The target is a DUF4174 domain-containing protein from Paracoccaceae.

Target sequence: MILRRRLLATLALLPLAGLRPARAQEGADPLAQYLWVARPVIVFANNDRDPRLIRQISEFERVAADLEERDVVVIVDTEPGPSRYETTDLRRKFRPHDFNVIVVGKDGEVKKRSPVPMTGDSLARLIDRLPIRQQELGRR

Starting minibinder: QPRFLPVVVQGNDDDDTLRLAALVVKVFLGLGDKTEEELREIAEELARIRRENGDLIYTFEFEVPV

A model of the two together, with the target as the first chain:
Amino acid sequence: MILRRRLLATLALLPLAGLRPARAQEGADPLAQYLWVARPVIVFANNDRDPRLIRQISEFERVAADLEERDVVVIVDTEPGPSRYETTDLRRKFRPHDFNVIVVGKDGEVKKRSPVPMTGDSLARLIDRLPIRQQELGRR
Amino acid sequence: QPRFLPVVVQGNDDDDTLRLAALVVKVFLGLGDKTEEELREIAEELARIRRENGDLIYTFEFEVPV
Repeated sequence: MILRRRLLATLALLPLAGLRPARAQEGADPLAQYLWVARPVIVFANNDRDPRLIRQISEFERVAADLEERDVVVIVDTEPGPSRYETTDLRRKFRPHDFNVIVVGKDGEVKKRSPVPMTGDSLARLIDRLPIRQQELGRR
Repeated sequence: QPRFLPVVVQGNDDDDTLRLAALVVKVFLGLGDKTEEELREIAEELARIRRENGDLIYTFEFEVPV
């Protein structure tokens, strides 16, 4: 009857007077599955009606083949506003303030944080100048 | 090699995340001319999956053909 999520949260709320368990402060990297295999491109938006999100999604669709060729994973993360109590692990990691586009390399490092939509062409150019991308192209 | 662009949608509010997933389907999967009823069916199927899993963090994964 208890949800799995509620059971895990109960363990994380152990004693009020003692030290918190260290594992409650050790977050798994939400992008670990992409390390060395893909380039996460993350869009943080408030809701599905945000014109900046709609423009960004349209740009991703327009250049979808170019993104696929560069091993991109598009991730869209929405939170309805500051009144929410729960935050996704991506929002805890990157702490966006509003609309934000974050480009992460195959090495797991942030390559760009944009407070405005990025065109598909600018995204492709950014990726193409990364050292790992240049190695992919030159070692063929 | 597969030729699909992976697109992931996630969030902590079921209605917002579901509407975002529906937007992704509309834009990426060539469903821009779909009727409101067809989009609603997709959204309800996604909502059904969420209710069956009981999770409070909602994640939808799409493979967009390119």

Every structure and binding outcome below came from computation, not from experiment.

## Mutant 1: L5F/V7A

With L5F/V7A in place, the binder was predicted to bind far more weakly than the starting design. Both positions lie on the binder's first strand, where L5 had rested against the target's helical A64, L67 and E68, and V7 against its V74. The mutant could not be placed reliably on the target. An oversized ring at 5 or lost packing at 7 could each have been responsible. The starting design was kept.

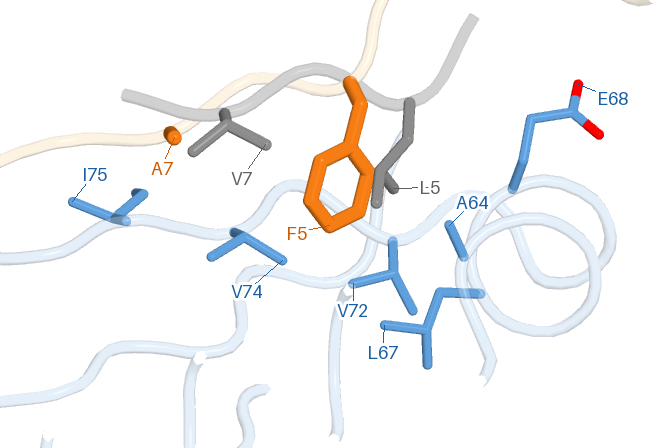
L5F/V7A laid onto the earlier pose, with old side chains gray, new ones orange, and target residues including A64, L67, E68 and V74 blue. In every panel, a dashed line is a polar contact in that particular model; the discussion ignores those that don't recur across predictions.

## Mutant 2: R19V/F28W

The R19V/F28W variant's predicted binding fell short of the starting design's, and it was dropped. On the binder's first helix, V19 still touched target D48 but could not form arginine's salt bridge. W28 kept phenylalanine's contacts with target I57, F60 and E61 and also reached V74. The binder shifted, taking its L23 off target I57 and bringing its D16 near the similarly charged target D48. Poorer charge pairing may have outweighed the added packing.

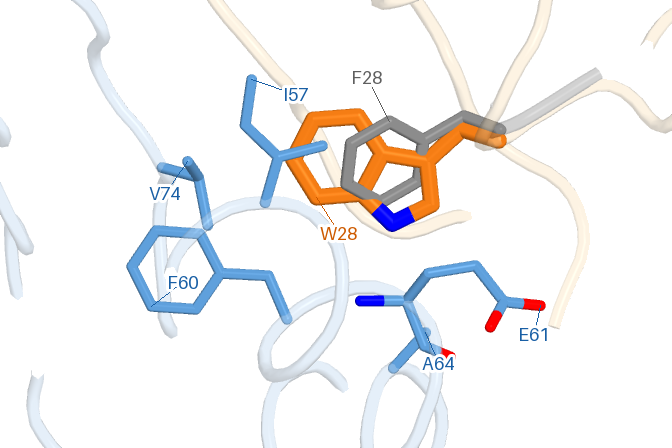
F28W, with the old binder laid onto the new pose, beside target I57, F60, E61 and V74.

## Mutant 3: D16M/L20F

The D16M/L20F form was predicted to grip the target more tightly, and it became the best design so far. In the first helix, D16 had only grazed target T78 and P80, whereas M16 packed against N47 and T78. F20 kept leucine's contacts with target D48, V76 and T78 and added A45, N47 and L53. In the adjusted pose, binder L23 also reached target L53 and I54. Fuller packing and one less acid near target D48 probably helped, though neither change was tried alone.

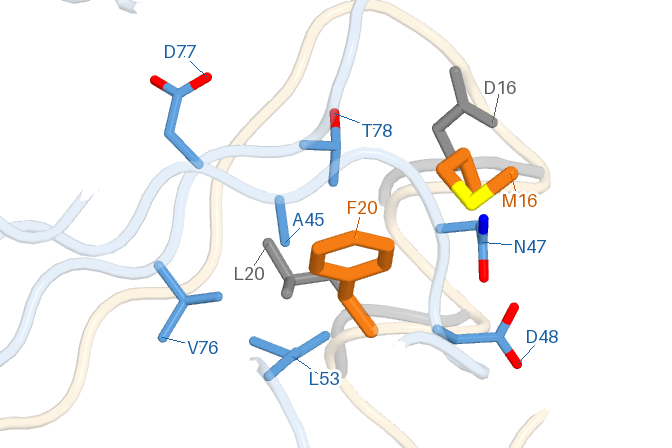
D16M/L20F, with the old binder laid onto the new pose, among target A45, N47, D48, L53 and T78.

## Mutant 4: F4G/N12H

Introduced into the best design so far, F4G/N12H produced a large loss in predicted binding. First-strand position 4 barely met target E68 with either residue. In the following loop, H12 kept asparagine's hydrogen bond to the target's E86 backbone and its contact with Y85, but no longer packed against E86. The binder moved, parting its M16 from target N47 and its L23 from target I57. Glycine may have loosened the strand, although histidine could share the blame.

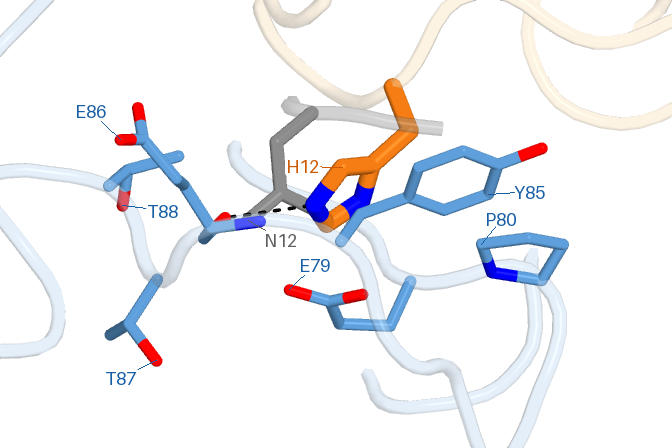
N12H beside target Y85, E86, T87 and T88.

## Mutant 5: L5Y/E36F

Relative to the best design so far, L5Y/E36F made the modelled interaction far weaker. Tyrosine put a bulky, polar-tipped ring where leucine had met target A64, L67 and E68. On the second helix, E36F removed the charge behind a salt bridge to target R49. No trustworthy complex emerged, so crowding at position 5 remained only a plausible cause.

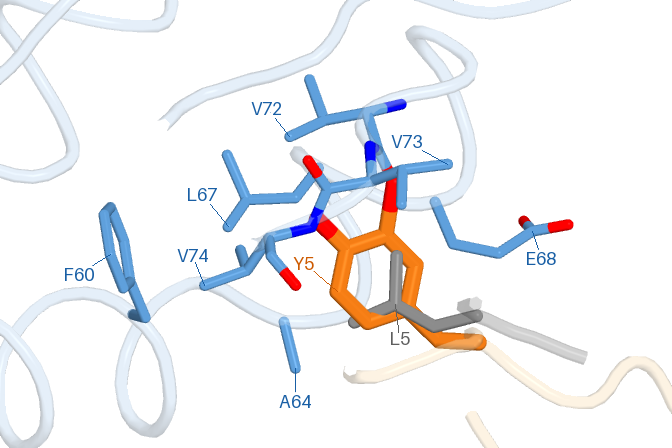
L5Y among target A64, L67, E68, V72 and V74.

## Mutant 6: L5A

For variant L5A, the prediction was a large loss of affinity. This time the strand leucine was changed alone, and that was enough to leave the binder without a dependable pose. Alanine was presumably too short to fill the space against target A64, L67 and E68. Alongside the aromatic replacements, this suggested a site that needs leucine's particular size and shape.

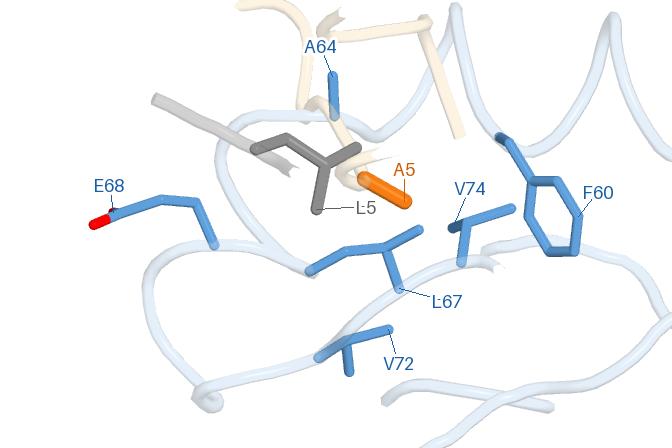
L5A laid onto the earlier pose, near target F60, A64, L67 and E68.

## Mutant 7: F20M/R40E

With F20M/R40E in place, the binder was predicted to outbind the best design so far, and both changes were carried forward with D16M. M20 retained contacts with target A45, N47, D48, L53 and T78, giving up V76 and gaining N46. As the pose shifted, binder N12 traded its hydrogen bond to target E86 for a backbone pairing with T78, and binder D13 and M16 reached target P80.

Flexible methionine may have followed these target loops better than a rigid ring. Position 40, on the second helix, had no lasting target contact before or after, but an indirect contribution could not be excluded.

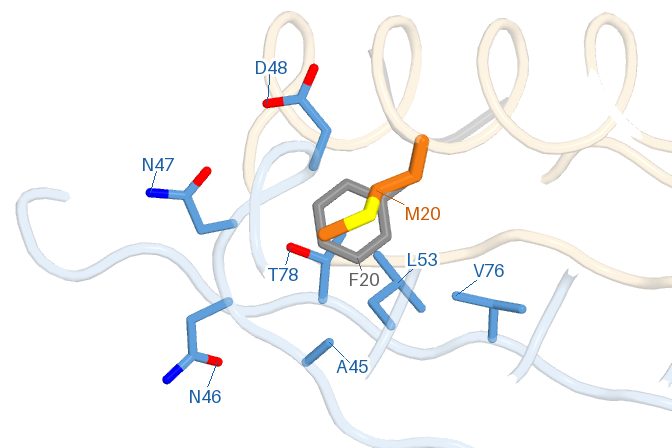
F20M surrounded by target A45, N46, N47, D48, L53 and T78.

## Mutant 8: T59A/F62Y

In predicted binding, the T59A/F62Y variant greatly underperformed the best design so far. Both changes lie on the third strand. T59 had paired backbones with target T10, while A59 touched target L16 instead. F62 had only brushed target R6, while Y62 lay against target A64, A65 and E68 and hydrogen-bonded to E68. Elsewhere, binder N12 lost target T78 and E79, and binder D13 lost target P80. Tyrosine's new contacts apparently did not make up for the rearrangement.

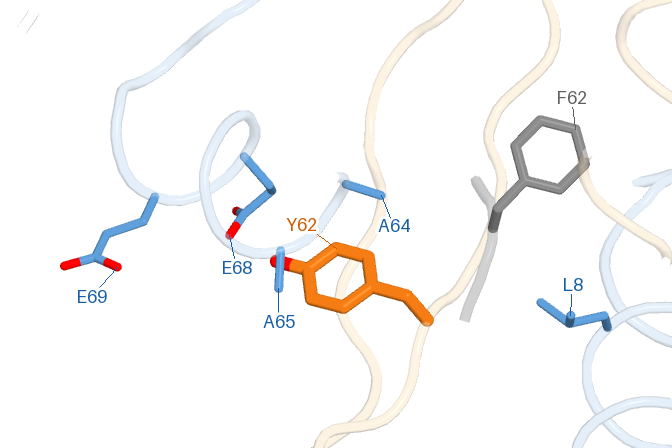
F62Y, with the old binder laid onto the new pose, near target A64, A65 and E68.

## Mutant 9: R3N/L5P

The R3N/L5P form was predicted to hold the target far less tightly. R3, in the binder's opening loop, had formed a salt bridge with target E68, which neutral asparagine cannot do. Proline replaced the leucine packed against that same target helix, and its constrained backbone suits a strand poorly. Either could have hurt, but there was no reliable pose to inspect.

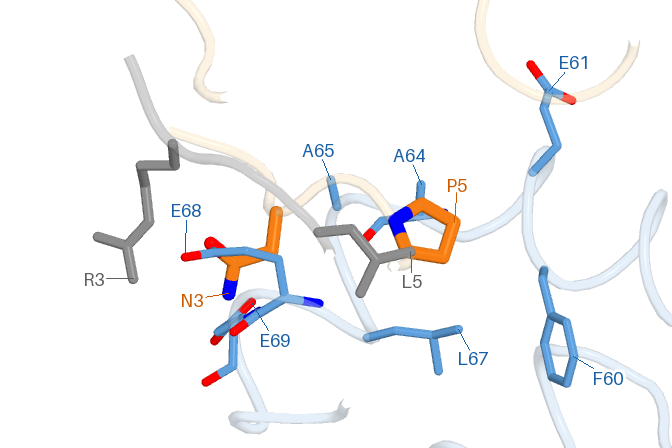
R3N/L5P laid onto the earlier pose, alongside target A64, L67 and E68.

## Mutant 10: V7Y/M16Q

Adding V7Y/M16Q to the best design so far caused a steep drop in computed binding. Y7 touched target V74, as valine had, gaining no partner for its bulk. Q16 kept target N47 and T78 and hydrogen-bonded to the N46 backbone, but exchanged methionine's D48 and P80 contacts for E79. The binder shifted, separating its F28 from target F60 and its V64 from target E68. The lost packing may have mattered more than the new hydrogen bond.

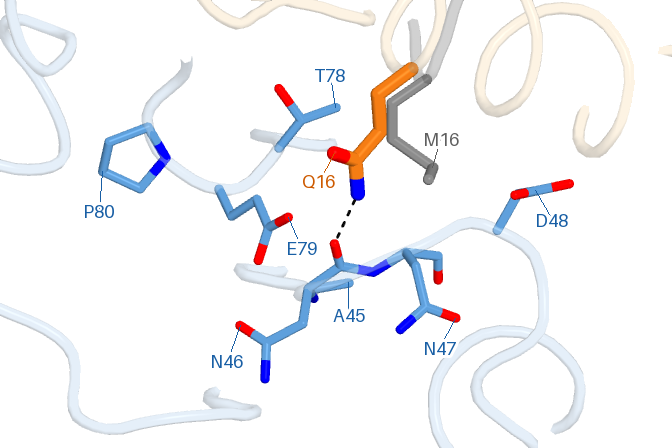
M16Q near target N46, N47, D48, T78, E79 and P80.

## Mutant 11: R19F/V27H

Compared with the best design so far, R19F/V27H left the predicted interaction much weaker. R19 had formed the salt bridge to target D48, and V27 had leaned on target I57 and E61. Neither replacement held a consistent target contact, so the first helix lost support at both sites. Binder N12 also swapped its backbone bond with target T78 for one to E86, and binder Q10 left target I75, suggesting that the disturbance spread beyond the helix.

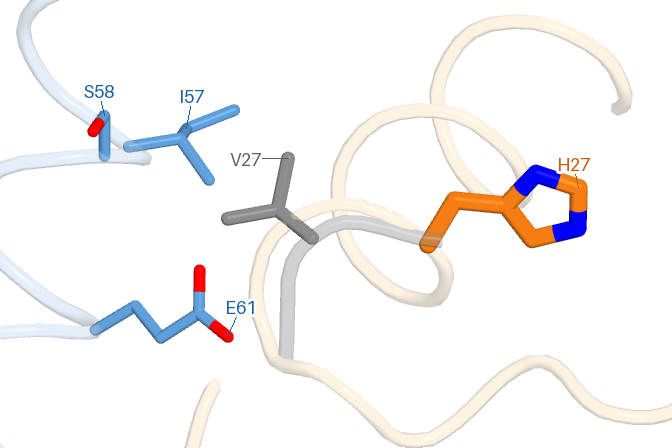
V27H with target I57, S58 and E61.

## Mutant 12: R3V/R19A

Variant R3V/R19A came out with much lower predicted affinity than the best design so far. V3 still touched target E68 and A19 still touched target D48, but the salt bridges were gone. In the shifted pose, binder V64 came off target A64 and A65. Simply touching these acidic residues seemed a poor substitute for pairing with their charge, though the cost of each arginine could not be separated.

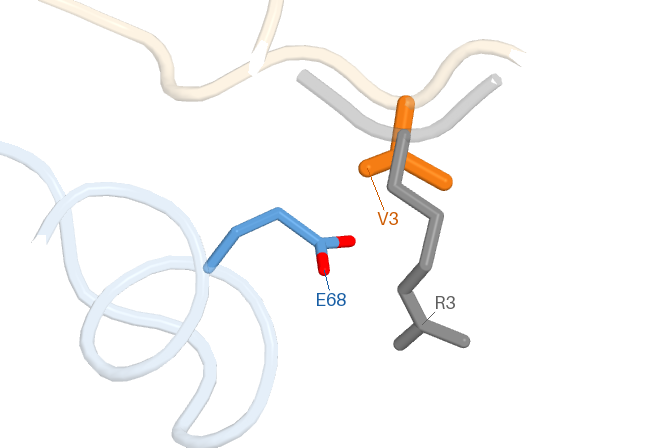
R3V next to target E68.

## Mutant 13: L5H/L29E

With L5H/L29E in place, the binder was expected to fall far behind the best design so far. Histidine put a polar ring in leucine's spot against target A64, L67 and E68, while L29, on the first helix, had only skimmed target L7. No convincing pose was found. The earlier L5A result made position 5 the likelier cause, but glutamate might also have unsettled the binder's fold.

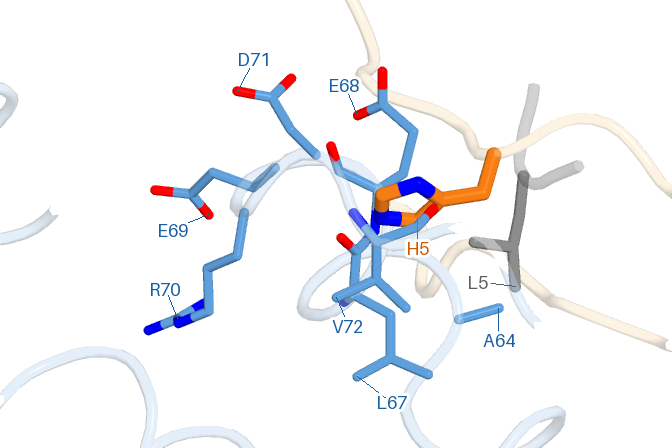
L5H laid onto the earlier pose, by target A64, L67, E68 and V72.

## Mutant 14: D55T

The D55T variant's predicted binding far surpassed that of the best design so far, which it replaced. On the third strand, D55 had touched target A12 and hydrogen-bonded to the L13 backbone. T55 merely grazed target T88, and binder E36 ended up near target D48, a pairing of like charges. These contacts did not explain the gain. Threonine generally suits strands better than aspartate does, so a steadier binder fold is one possibility.

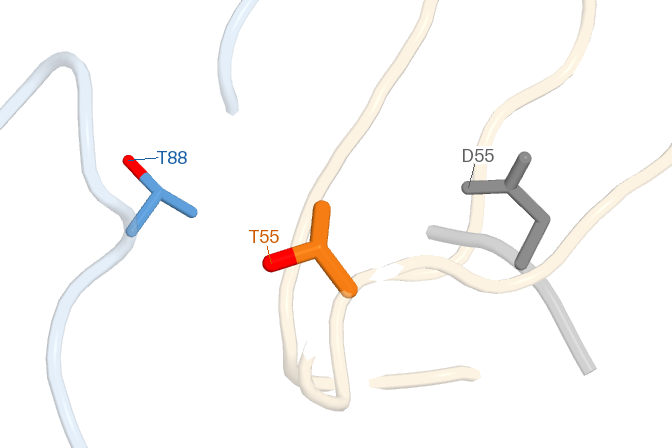
D55T, with the old binder laid onto the new pose, near target T88.

## Mutant 15: N12Q/E63S

Introduced into the design now carrying D55T, N12Q/E63S produced a large loss in modelled binding. N12 had hydrogen-bonded to the backbone of target E86 and T87, and the longer glutamine held only E86. On the third strand, S63 gave up glutamate's salt bridge with target R6 for glancing contact with T10, L13 and L14. The binder shifted, gaining contacts near the target's N-terminus while its Q10 left target I75 and its L23 left target I54, apparently a poor exchange.

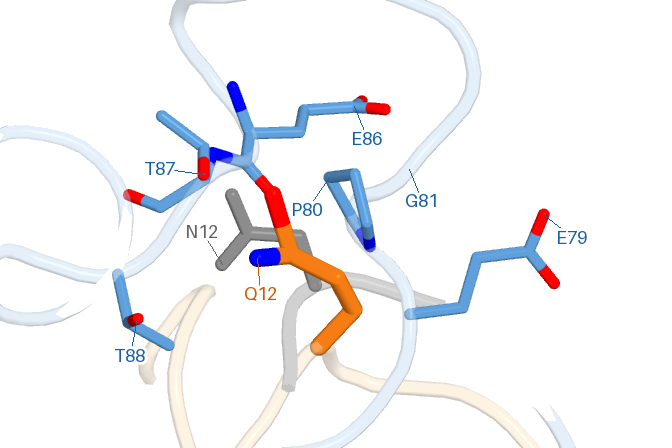
N12Q beside target P80, E86, T87 and T88.

## Mutant 16: E61F

Relative to the best design so far, E61F made the computed interaction far weaker. The binder's E61, on the third strand, had no persistent target partner, and phenylalanine scarcely reached target T10. Binder E36 was also no longer close to target D48, so the contacts offered no explanation. The change may have acted through the binder's own sheet.

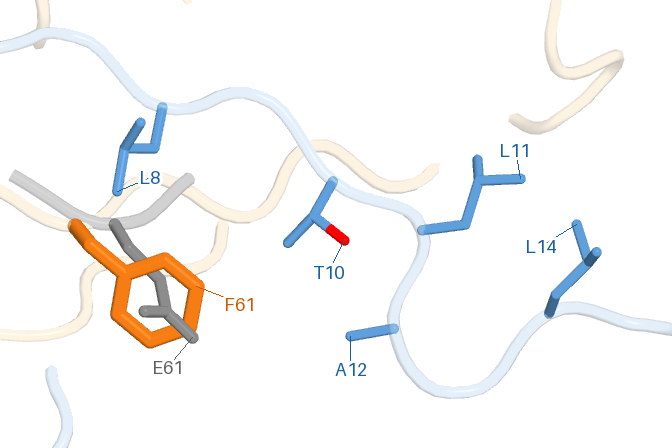
E61F with target L8, T10, L11, A12 and L14.

## Mutant 17: F4R/V24K

The F4R/V24K form was predicted to grip much less tightly than the best design so far. F4, on the first strand, had made only slight contact with target E68, while V24, on the first helix, had sat against target I57. The mutant had no credible placement on the target. Burying lysine's charge against isoleucine seemed a likely problem, although F4 may have been supporting the fold.

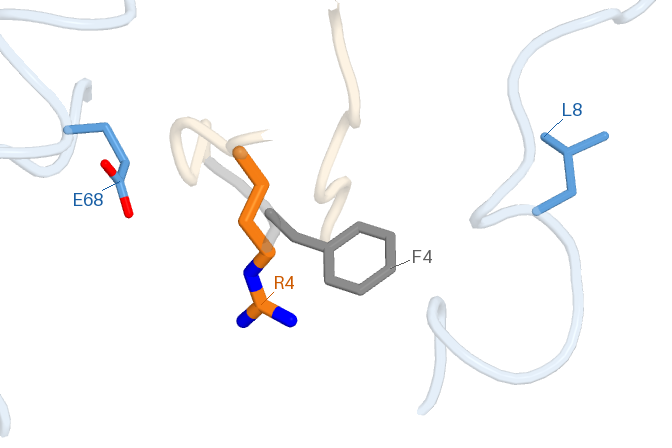
F4R with target L8 and E68.

## What the predictions favor

The best design overall was mutant 14, which carried D16M/L20M/R40E/D55T relative to the start and was predicted to bind far better.

Its sequence: QPRFLPVVVQGNDDDMTLRMAALVVKVFLGLGDKTEEELEEIAEELARIRRENGTLIYTFEFEVPV

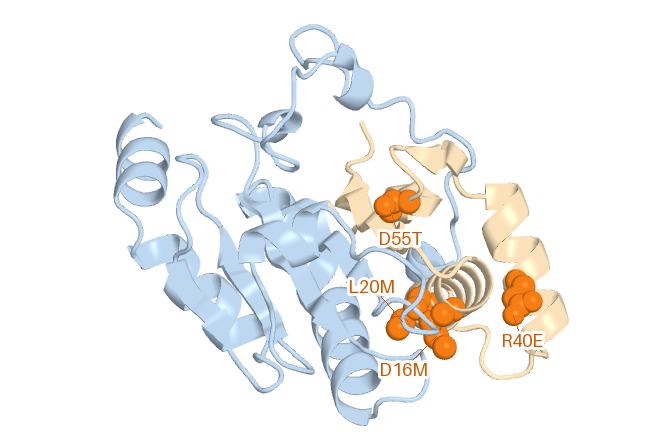
The whole final complex, with the target pale blue, the binder pale orange and the side chains that differ from the start as orange spheres.

The predictions favored a binder whose first strand paired, through the backbones of P6, V8 and Q10, with target V74, V76 and T78. Leucine at binder position 5 was the clearest side-chain preference, since every mutant replacing it lost a reliable pose, including L5A alone. Valine at 7 and asparagine at 12 also looked worth keeping, though they were only changed alongside other residues.

On the first helix, the favored side chains were methionines at 16 and 20, against the target loop around N47 and the nearby T78, and hydrophobic residues at 23, 24, 27 and 28 around target I57. Binder R3 and R19 supplied positive partners for target E68 and D48, and binder E63 paired with target R6. Threonine at 55 was strongly favored despite hardly touching the target.

The predictions argued against removing those salt bridges, putting polar or charged residues on the helix's packing face, or placing glycine or proline in the first strand, though this evidence came from paired changes. New aromatic residues on the strands consistently accompanied weaker predicted binding, even when they added contacts.